# Design review: a minibinder against Cmr5

The target was the CRISPR type III-B/RAMP module-associated protein Cmr5 from Bacillota.

Target sequence: MKQVCEKENNKTKTEYRALVRSLPSMIQTNGFAAVIAFLYAKRLKNTPHQKVYQTIFDWLKQQGILNSSDKEFIEAVTKQNRDGYKRMTWETMSLLDWLKRFAEGMIEVEPIKRQEAE

Starting binder: MSKAEKKVRKLLKKVKKAKSNKELIKLLKEFLKALDDIDNPGWKWLGKLIARELIKIIEEPGKEFKKIHKYIKRILKEFIKMIKRREQ

Backbone model:
């Protein structure tokens, strides 16, 4: 039985935050294409990896770097020349900066656990 | 100013006047519908993503309005900045 529960949703938020915070350094260390392959390998329905993978794909289509008709992100990446690859990397780094701020704020608005005052 | 920027700025103005989490959810749902008029598919897509994720966050129990209100204003201001930078 495939089920998304609220416990899994909270764990997913934590994993999402950790993922988006780690991706910029992974891109700098391993390269953009390697990171996209990593996300692809780990993508499952309703996982942070699938969510980020699809978000980046759609963003790059919106920026005009990838064609709106492209169906497979991995394949679209391999068709890019050197300029396209650099643009994909730069635009993805910009998006990740924004997603990171979003994810950090998501944690900040969680209820505070008060065990002891002071 | 683009349609996307105008709609996000309009939402921000309404959010600044909002006084409850319930009102914030209503405004975000109205924004989702307003996004259907945007011709830029990227901004439409990103705007819908932002609005849907924010609604989910606000609907969770224990969300203090003051913290949520500040967070949403910040996110919308960042979205406006991103749109302006890209449409320079």
């Amino acid at each position: 039985m495939k089920q998304v529960c609220e416990k899994e949703n909270n764990k997913t938020k934590t994993e999402y935050r950790a993922l988006v915070r780690s991706l910029p350094s992974m891109i700098q260390t391993n390269g953009f294409a390697a990171v996209i392959a990593f996300l692809y390998a780990k993508r499952l329905k309703n996982t942070p990896h699938q969510k980020v993978y699809q978000t980046i794909f759609d963003w790059l289509k919106q920026q005009g770097i990838l064609n709106s008709s492209d169906k497979e992100f991995i394949e679209a990446v391999t068709k890019q020349n050197r300029d396209g690859y650099k643009r994909m990397t730069w635009e993805t780094m910009s998006l990740l900066d924004w997603l990171k701020r979003f994810a950090e704020g998501m944690i900040e608005v969680e209820p505070i656990k008060r065990q002891e005052a002071e | 100013m683009s349609k996307a920027e105008k709609k996000v700025r309009k939402l921000l103005k309404k959010v600044k006047k909002a006084k409850s989490n319930k009102e914030l959810i209503k405004l975000l749902k109205e924004f989702l519908k307003a996004l259907d008029d945007i011709d830029n598919p990227g901004w439409k897509w990103l705007g819908k993503l932002i609005a849907r994720e924010l609604i989910k966050i606000i609907e969770e129990p224990g969300k203090e309005f003051k913290k949520i209100h500040k967070y949403i204003k910040r996110i919308l201001k960042e979205f406006i900045k991103m749109i302006k930078r890209r449409e320079q």

However plausible they seem, all structures and binding effects described here were computed, not measured.

## Trial 1: p.Trp43Leu

The replacement p.Trp43Leu, in binder helix 3, was predicted to improve binding. The starting design could not be placed reliably on the target, whereas this variant could. Leu43 itself made no consistent target contact, so the contacts did not explain the gain. This variant became the template, the design on which further replacements were made.

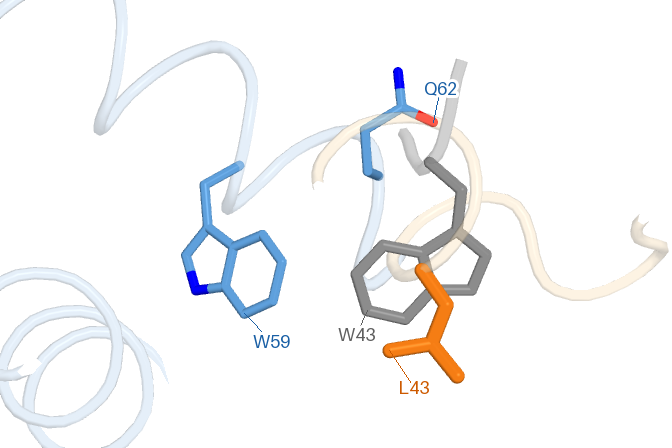
p.Trp43Leu near target Trp59 and Gln62, with the old side chain gray, the new one orange and target residues blue. Each close-up shows one of several predicted models, with close polar atoms joined by dashes; the text goes by what most predictions agree on, which may be fewer bonds.

## Trial 2: p.Gly42Leu and p.Ile50Val

Computed binding went down with p.Gly42Leu and p.Ile50Val, both in helix 3. In the template, Gly42 grazed target Trp59, Gln62 and Gln63, while Ile50 rested against target Trp98. The variant had no dependable placement. Crowding by leucine or poorer coverage of the tryptophan by valine could have been responsible.

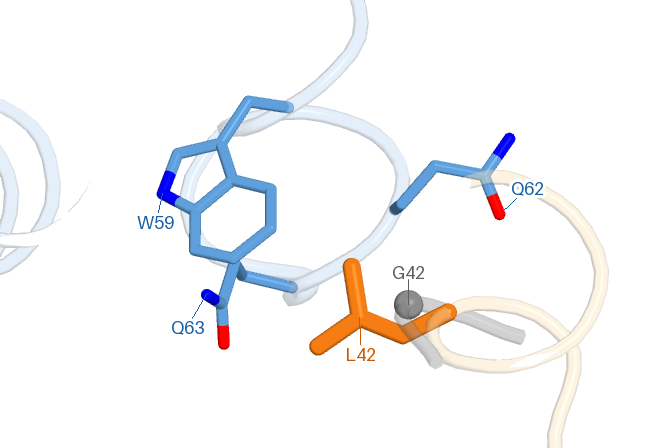
p.Gly42Leu beside target Trp59, Gln62 and Gln63.

## Trial 3: p.Leu46Glu and p.Tyr71Asn

Together, p.Leu46Glu and p.Tyr71Asn were predicted to impair binding severely. Binder Leu46 had leaned on target Trp59. Binder Tyr71, in helix 4, had covered target Phe102, Gly105 and Val109 and hydrogen-bonded to the Phe102 backbone. Both replacements traded nonpolar surface for polar groups, which may explain why no reliable complex emerged.

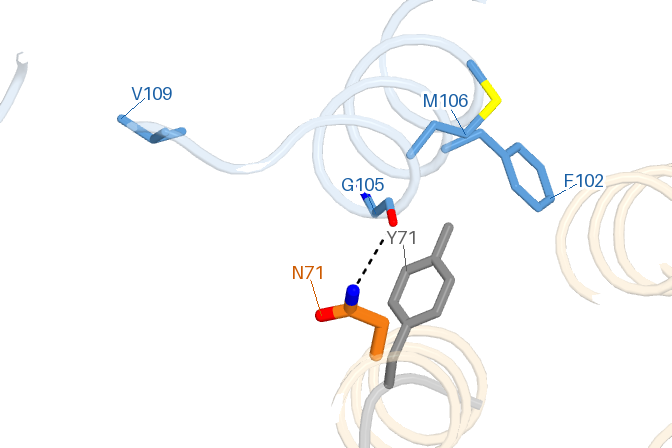
p.Tyr71Asn with target Phe102, Gly105, Met106 and Val109.

## Trial 4: p.Ile68Val, p.Tyr71His and p.Glu78Trp

With p.Ile68Val, p.Tyr71His and p.Glu78Trp in helix 4, computed binding went far down. On either side of binder Tyr71, Ile68 had touched target Val109 and Glu78 had lain against target Arg101. Reshaping this face left the docking uncertain, and the individual effects could not be separated.

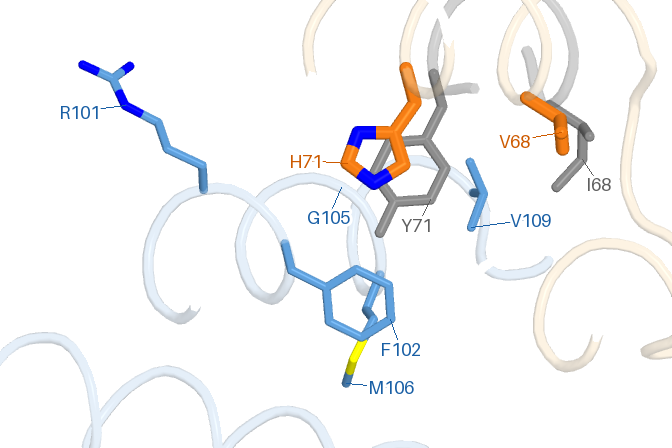
p.Tyr71His and p.Ile68Val facing target Phe102, Gly105 and Val109.

## Trial 5: p.Arg86Lys

The helix 4 replacement p.Arg86Lys left computed binding essentially unchanged. Lysine preserved the hydrogen bond to target Gln63 and the salt bridge to target Glu91, but gave up contact with target Trp59. Either long, positive side chain appeared adequate. The template kept arginine.

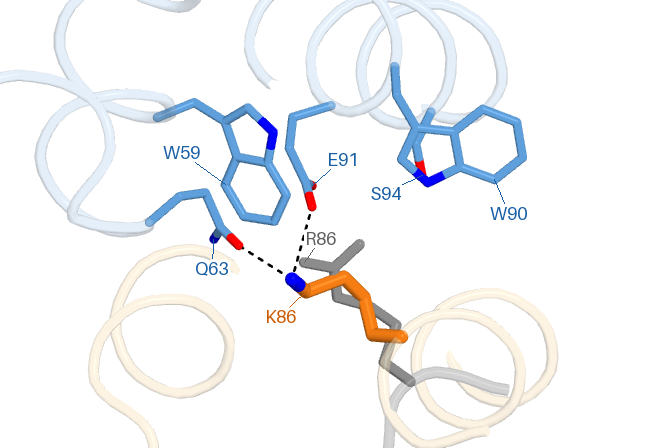
p.Arg86Lys among target Trp59, Gln63 and Glu91.

## Trial 6: p.Trp45Lys and p.Gly62Tyr

Combining p.Trp45Lys with p.Gly62Tyr sent computed binding sharply down. Binder Trp45 had spread across target Thr55, Asp58, Trp59 and Gln62, whereas Gly62, in a binder loop, only brushed target Pro111. The variant found no convincing position. Losing the broad indole ring seemed the likelier cause, although it was not isolated here.

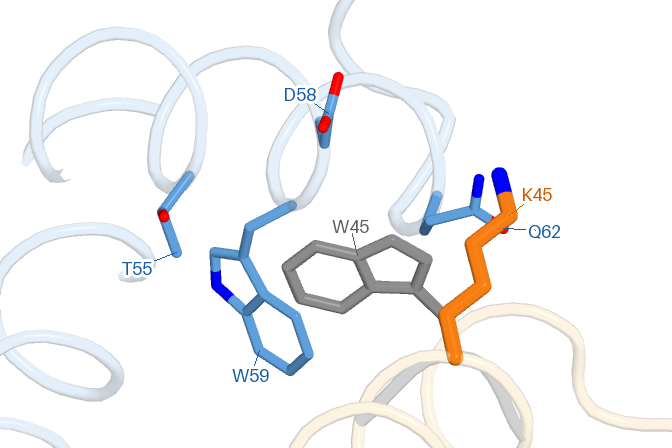
p.Trp45Lys, superimposed on the template's pose, with target Thr55, Asp58, Trp59 and Gln62.

## Trial 7: p.Leu49Gln

Computed binding stayed about level after p.Leu49Gln in helix 3. Binder Leu49 had only skimmed target Thr55, and glutamine made no lasting contact. In this pose, the position apparently had little to lose by turning polar. Leucine remained in the template.

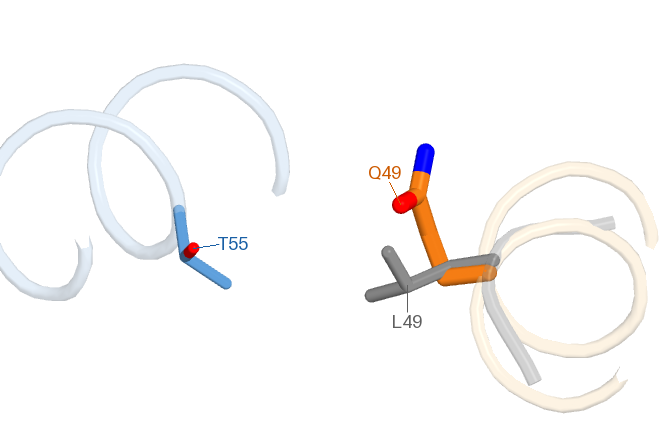
p.Leu49Gln near target Thr55.

## Trial 8: p.Lys3Glu and p.Ala4Met

The helix 1 pair p.Lys3Glu and p.Ala4Met was predicted to improve binding greatly. Neither position contacted the target consistently, before or after, yet the binder settled differently. Binder Trp45 reached target Leu95, binder Leu46 met target Trp98, and binder Leu49 met target Phe102, which binder Leu54 released. Like charges also moved apart: binder Glu60 from target Glu110, and binder Lys63 from target Lys13.

Better hydrophobic seating and less repulsion plausibly produced the gain, though the contacts did not reveal how helix 1 caused the shift. Both replacements entered the template.

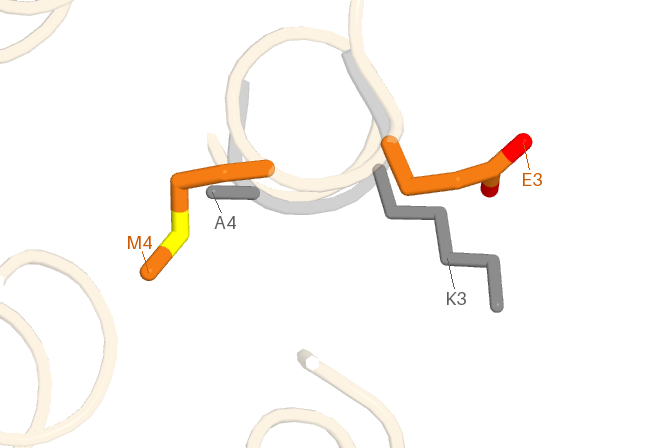
p.Lys3Glu and p.Ala4Met, with no target residue near enough to draw.

## Trial 9: p.Tyr71Ser

On its own, p.Tyr71Ser drove computed binding far down. In the new template, Tyr71 lay over target Gly105 and hydrogen-bonded to the backbone of target Arg101. Serine bonded to the Gly105 backbone instead, but the binder moved: its Trp45 left target Leu95, and its Leu49 and Ile50 left target Phe102. A hydroxyl alone seemed insufficient, perhaps because a large ring was needed to fill the shallow space above glycine.

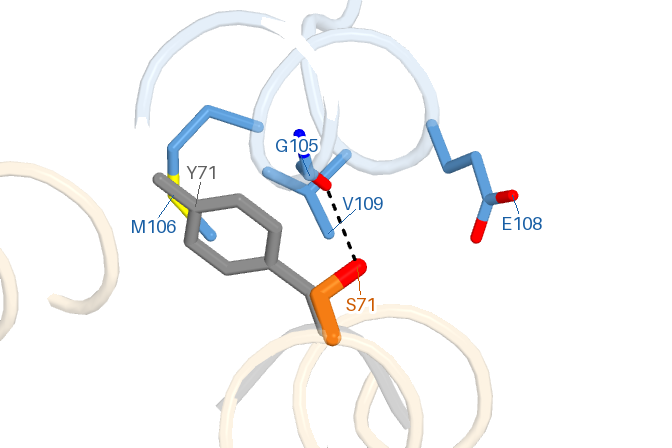
p.Tyr71Ser by target Gly105, Met106 and Val109, with the old binder superimposed on the new pose.

## Trial 10: p.Leu49Arg

The replacement p.Leu49Arg was predicted to impair binding strongly. Leucine had contacted target Phe102, while arginine lay against target Thr55 and hydrogen-bonded to it. The pose changed, separating binder Trp45, Leu46 and Ile50 from target Leu95, Trp98 and Phe102, respectively. A long, charged side chain probably disturbed this hydrophobic seating. Glutamine had been tolerated, but in a template where position 49 did not yet reach Phe102.

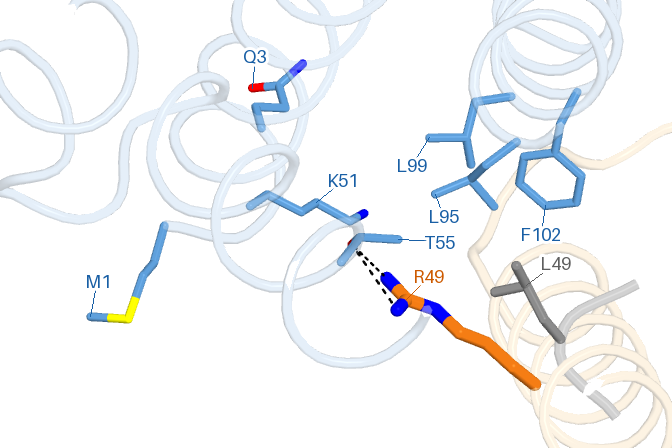
p.Leu49Arg amid target Lys51, Thr55, Leu95 and Phe102.

## Trial 11: p.Gly42Met, p.Trp45Lys and p.Lys56Met

Computed binding went steeply down with p.Gly42Met, p.Trp45Lys and p.Lys56Met. Binder Met42 only grazed target Gln63, and binder position 56 still lacked a regular partner. Binder Lys45 touched target Gln62 and bonded to its backbone, but lost the tryptophan's contacts with target Asp58, Trp59 and Leu95. As the binder shifted, its Met82 left target Trp59 and its Arg86 left target Gln63. The missing indole was again a plausible but unisolated cause.

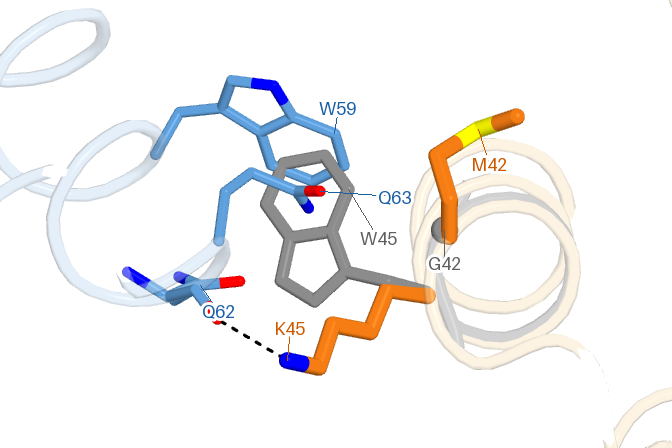
p.Trp45Lys and p.Gly42Met by target Trp59, Gln62 and Gln63, with the old binder overlaid on the new pose.

## Trial 12: p.Leu46Val, p.Glu53Arg and p.Arg86Val

The set p.Leu46Val, p.Glu53Arg and p.Arg86Val was predicted to impair binding greatly. Binder Leu46 had contacted target Trp59 and Trp98, binder Glu53 had lain on target Phe102, and binder Arg86 had engaged target Gln63, Trp90 and Glu91. No trustworthy arrangement remained. Shorter reach at 46, reversed charge at 53 and the removal of a salt bridge at 86 could each have contributed.

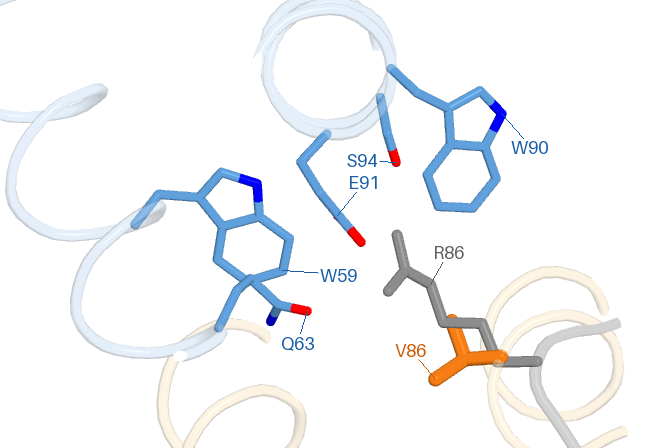
p.Arg86Val, placed on the template's pose, with target Gln63, Trp90 and Glu91.

## Trial 13: p.Trp45Asp

After p.Trp45Asp alone, computed binding went far down. Aspartate still touched target Trp59 and Gln62 and hydrogen-bonded to target Gln62 and Gln63, but no longer reached target Asp58 or Leu95. In the altered pose, binder Met82 lost target Trp59 and Trp98, and binder Arg86 lost its bond to target Gln63. New hydrogen bonds apparently could not substitute for a broad aromatic surface.

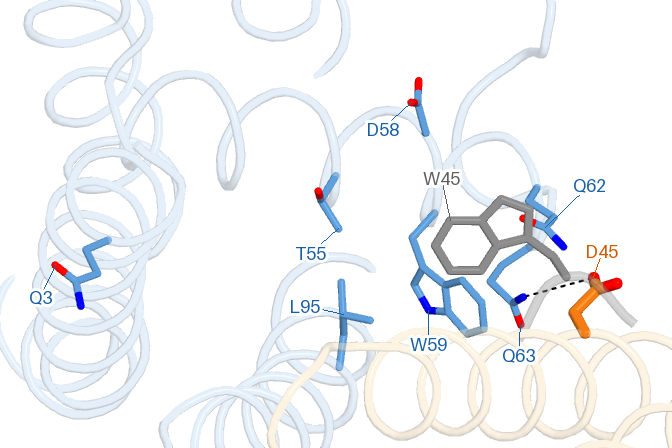
p.Trp45Asp with target Asp58, Trp59, Gln62, Gln63 and Leu95.

## Trial 14: p.Glu59Lys, p.Glu64Gln and p.Arg74Lys

Computed binding went up with p.Glu59Lys, p.Glu64Gln and p.Arg74Lys, located in helix 3, the following loop and helix 4. None of these positions held a persistent target contact in either design. Elsewhere, binder Trp45 gained target Thr55 and binder Lys63 gained target Val109. Removing negative charge around the loop may have helped, but the contacts established no mechanism. All three replacements joined the template.

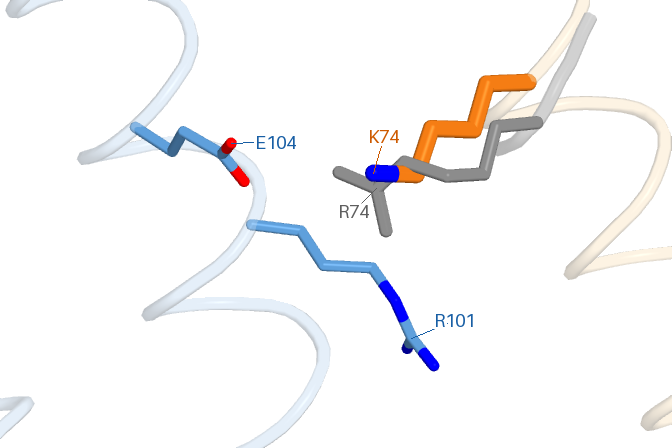
p.Arg74Lys near target Arg101 and Glu104.

## Trial 15: p.Ile57Val and p.Tyr71Glu

Pairing p.Ile57Val with p.Tyr71Glu was predicted to impair binding heavily. Binder Ile57, in helix 3, had spanned target Phe102, Gly105 and Met106, whereas valine retained only Met106. Binder Glu71 also touched only Met106, without the tyrosine's backbone hydrogen bond. The binder moved, and its loop residue Lys63 let go of target Gly105 and Val109. The smaller side chains probably left this patch poorly covered.

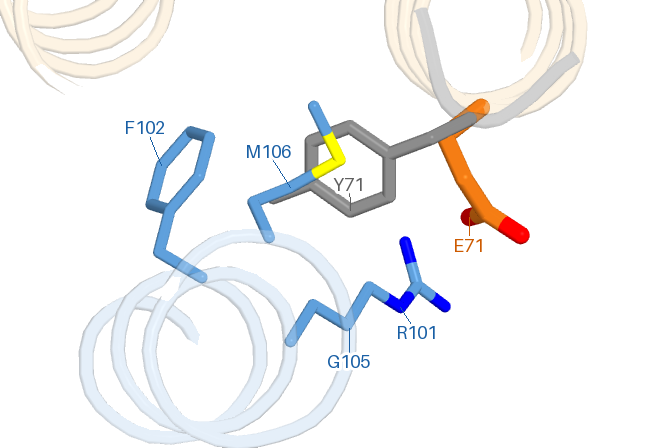
p.Tyr71Glu opposite target Arg101, Phe102, Gly105 and Met106.

## Trial 16: p.Leu46Pro, p.Leu49Glu and p.Lys63Glu

Introducing p.Leu46Pro, p.Leu49Glu and p.Lys63Glu took computed binding far down. The binder's leucines had covered target Trp59, Trp98 and Phe102, while its Lys63 had bonded to the target Gly105 backbone and touched Val109. The variant could not be docked with confidence. Proline could have distorted helix 3, and glutamate offered neither leucine's hydrophobic surface nor lysine's hydrogen-bond donor.

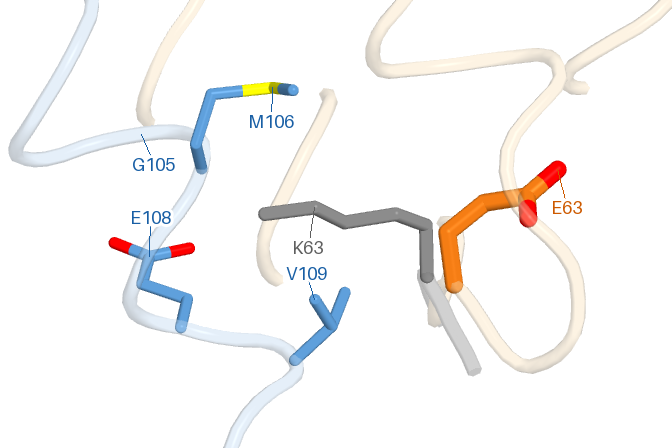
p.Lys63Glu, overlaid on the template's pose, with target Gly105, Glu108 and Val109.

## Trial 17: p.Gly42Asn and p.Gly62Tyr

The replacements p.Gly42Asn and p.Gly62Tyr were predicted to impair binding severely. Binder Asn42 hydrogen-bonded to target Gln63, and the binder's Pro41 backbone to target Gln62, while binder position 62 stayed without a steady partner. However, binder Trp45 lost target Thr55 and Leu95, and binder Glu60 lost target Met106. The lost packing may have outweighed the polar gains, though neither replacement was tested alone.

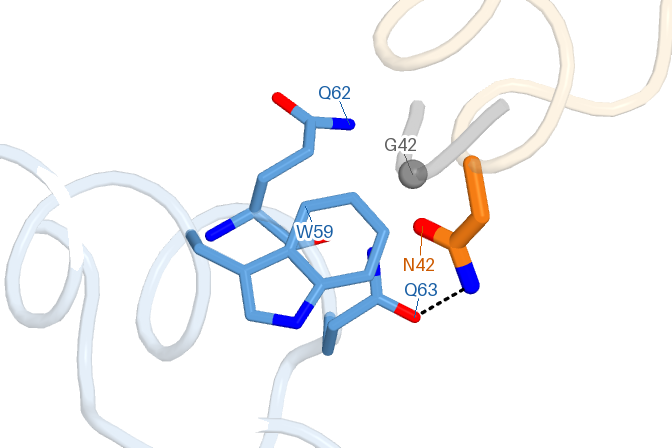
p.Gly42Asn beside target Trp59, Gln62 and Gln63.

## Trial 18: p.Lys63Tyr

Computed binding went down sharply with the loop replacement p.Lys63Tyr. Tyrosine lay along target Val109, Glu110 and Pro111 but lacked lysine's hydrogen bond to the target Gly105 backbone. Binder Leu54 and Tyr71 gained target Phe102, while binder Trp45, Leu46 and Leu49 lost target Leu95, Trp98 and Phe102, respectively. Accommodating the ring seemed to undo the seating gained in trial 8.

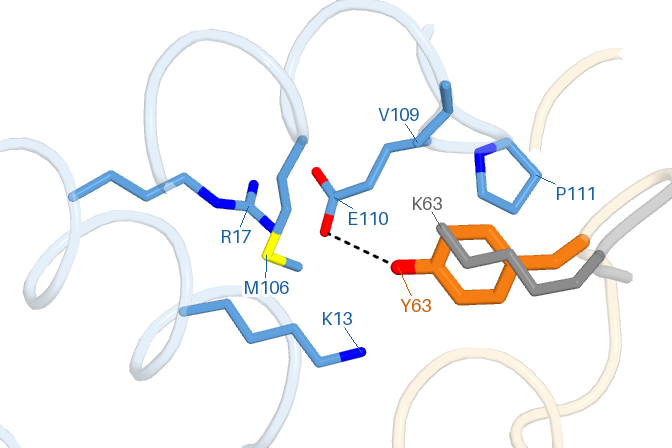
p.Lys63Tyr by target Val109, Glu110 and Pro111, with the old binder placed on the new pose.

## Trial 19: p.Ile57Leu, p.Tyr71Phe and p.Arg86Lys

Together, p.Ile57Leu, p.Tyr71Phe and p.Arg86Lys were predicted to impair binding greatly. Binder Leu57 exchanged target Phe102 and Gly105 for Val109. Binder Phe71 still covered Gly105 but had no hydroxyl for the target Arg101 backbone. The pose shifted, costing binder Trp45 and Leu46 part of their packing. Since binder Lys86 kept its polar contacts and had been neutral earlier, the changed branching at 57, the missing hydroxyl at 71, or both were likelier causes.

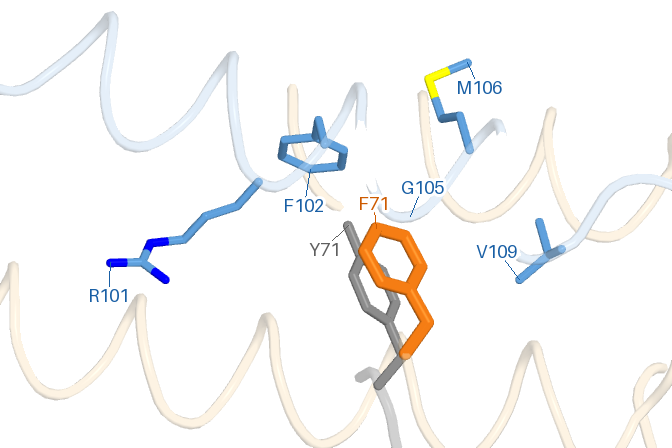
p.Tyr71Phe with target Arg101, Phe102, Gly105 and Val109.

## The final design and what the predictions favored

The best design was the template from trial 14, carrying p.Lys3Glu, p.Ala4Met, p.Trp43Leu, p.Glu59Lys, p.Glu64Gln and p.Arg74Lys. Its computed binding was far above that of the start, and its interface was predicted with confidence.

Final binder: MSEMEKKVRKLLKKVKKAKSNKELIKLLKEFLKALDDIDNPGLKWLGKLIARELIKIIKEPGKQFKKIHKYIKKILKEFIKMIKRREQ

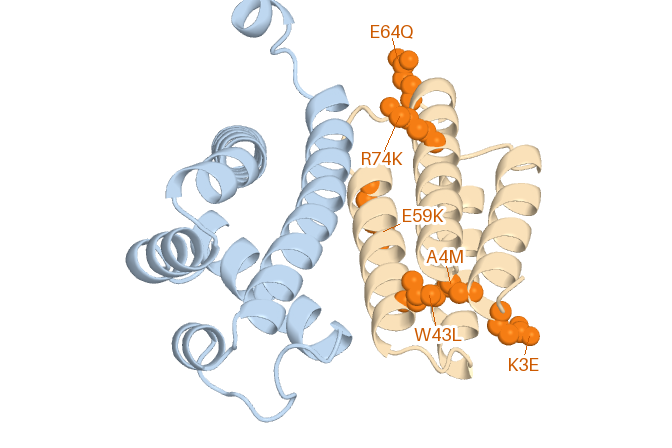
The whole final complex, with the target pale blue, the binder pale orange and side chains that differ from the start as orange spheres.

The predictions favored a hydrophobic face on helices 3 and 4 against target Trp59, Leu95, Trp98 and Phe102. On the binder, this meant a broad aromatic at 45 and aliphatic residues at 46, 49, 50 and 57, supported by the untested Phe79 and Met82. Around target Gly105, they favored binder Tyr71 and Lys63, each combining packing with a hydrogen bond to the target backbone. Single replacements gave the firmest evidence for binder positions 45, 49, 63 and 71.

Complementary charges bordered this face: binder Glu60, Glu78 and Arg86 paired with target Lys13, Arg101 and Glu91, respectively, and lysine also served at 86 in an earlier template.

The predictions argued against shrinking or charging the central hydrophobic residues, even in exchange for new hydrogen bonds, and less conclusively against enlarging binder Gly42 and Gly62. They favored preserving the contact face and varying positions outside it, where every predicted improvement arose.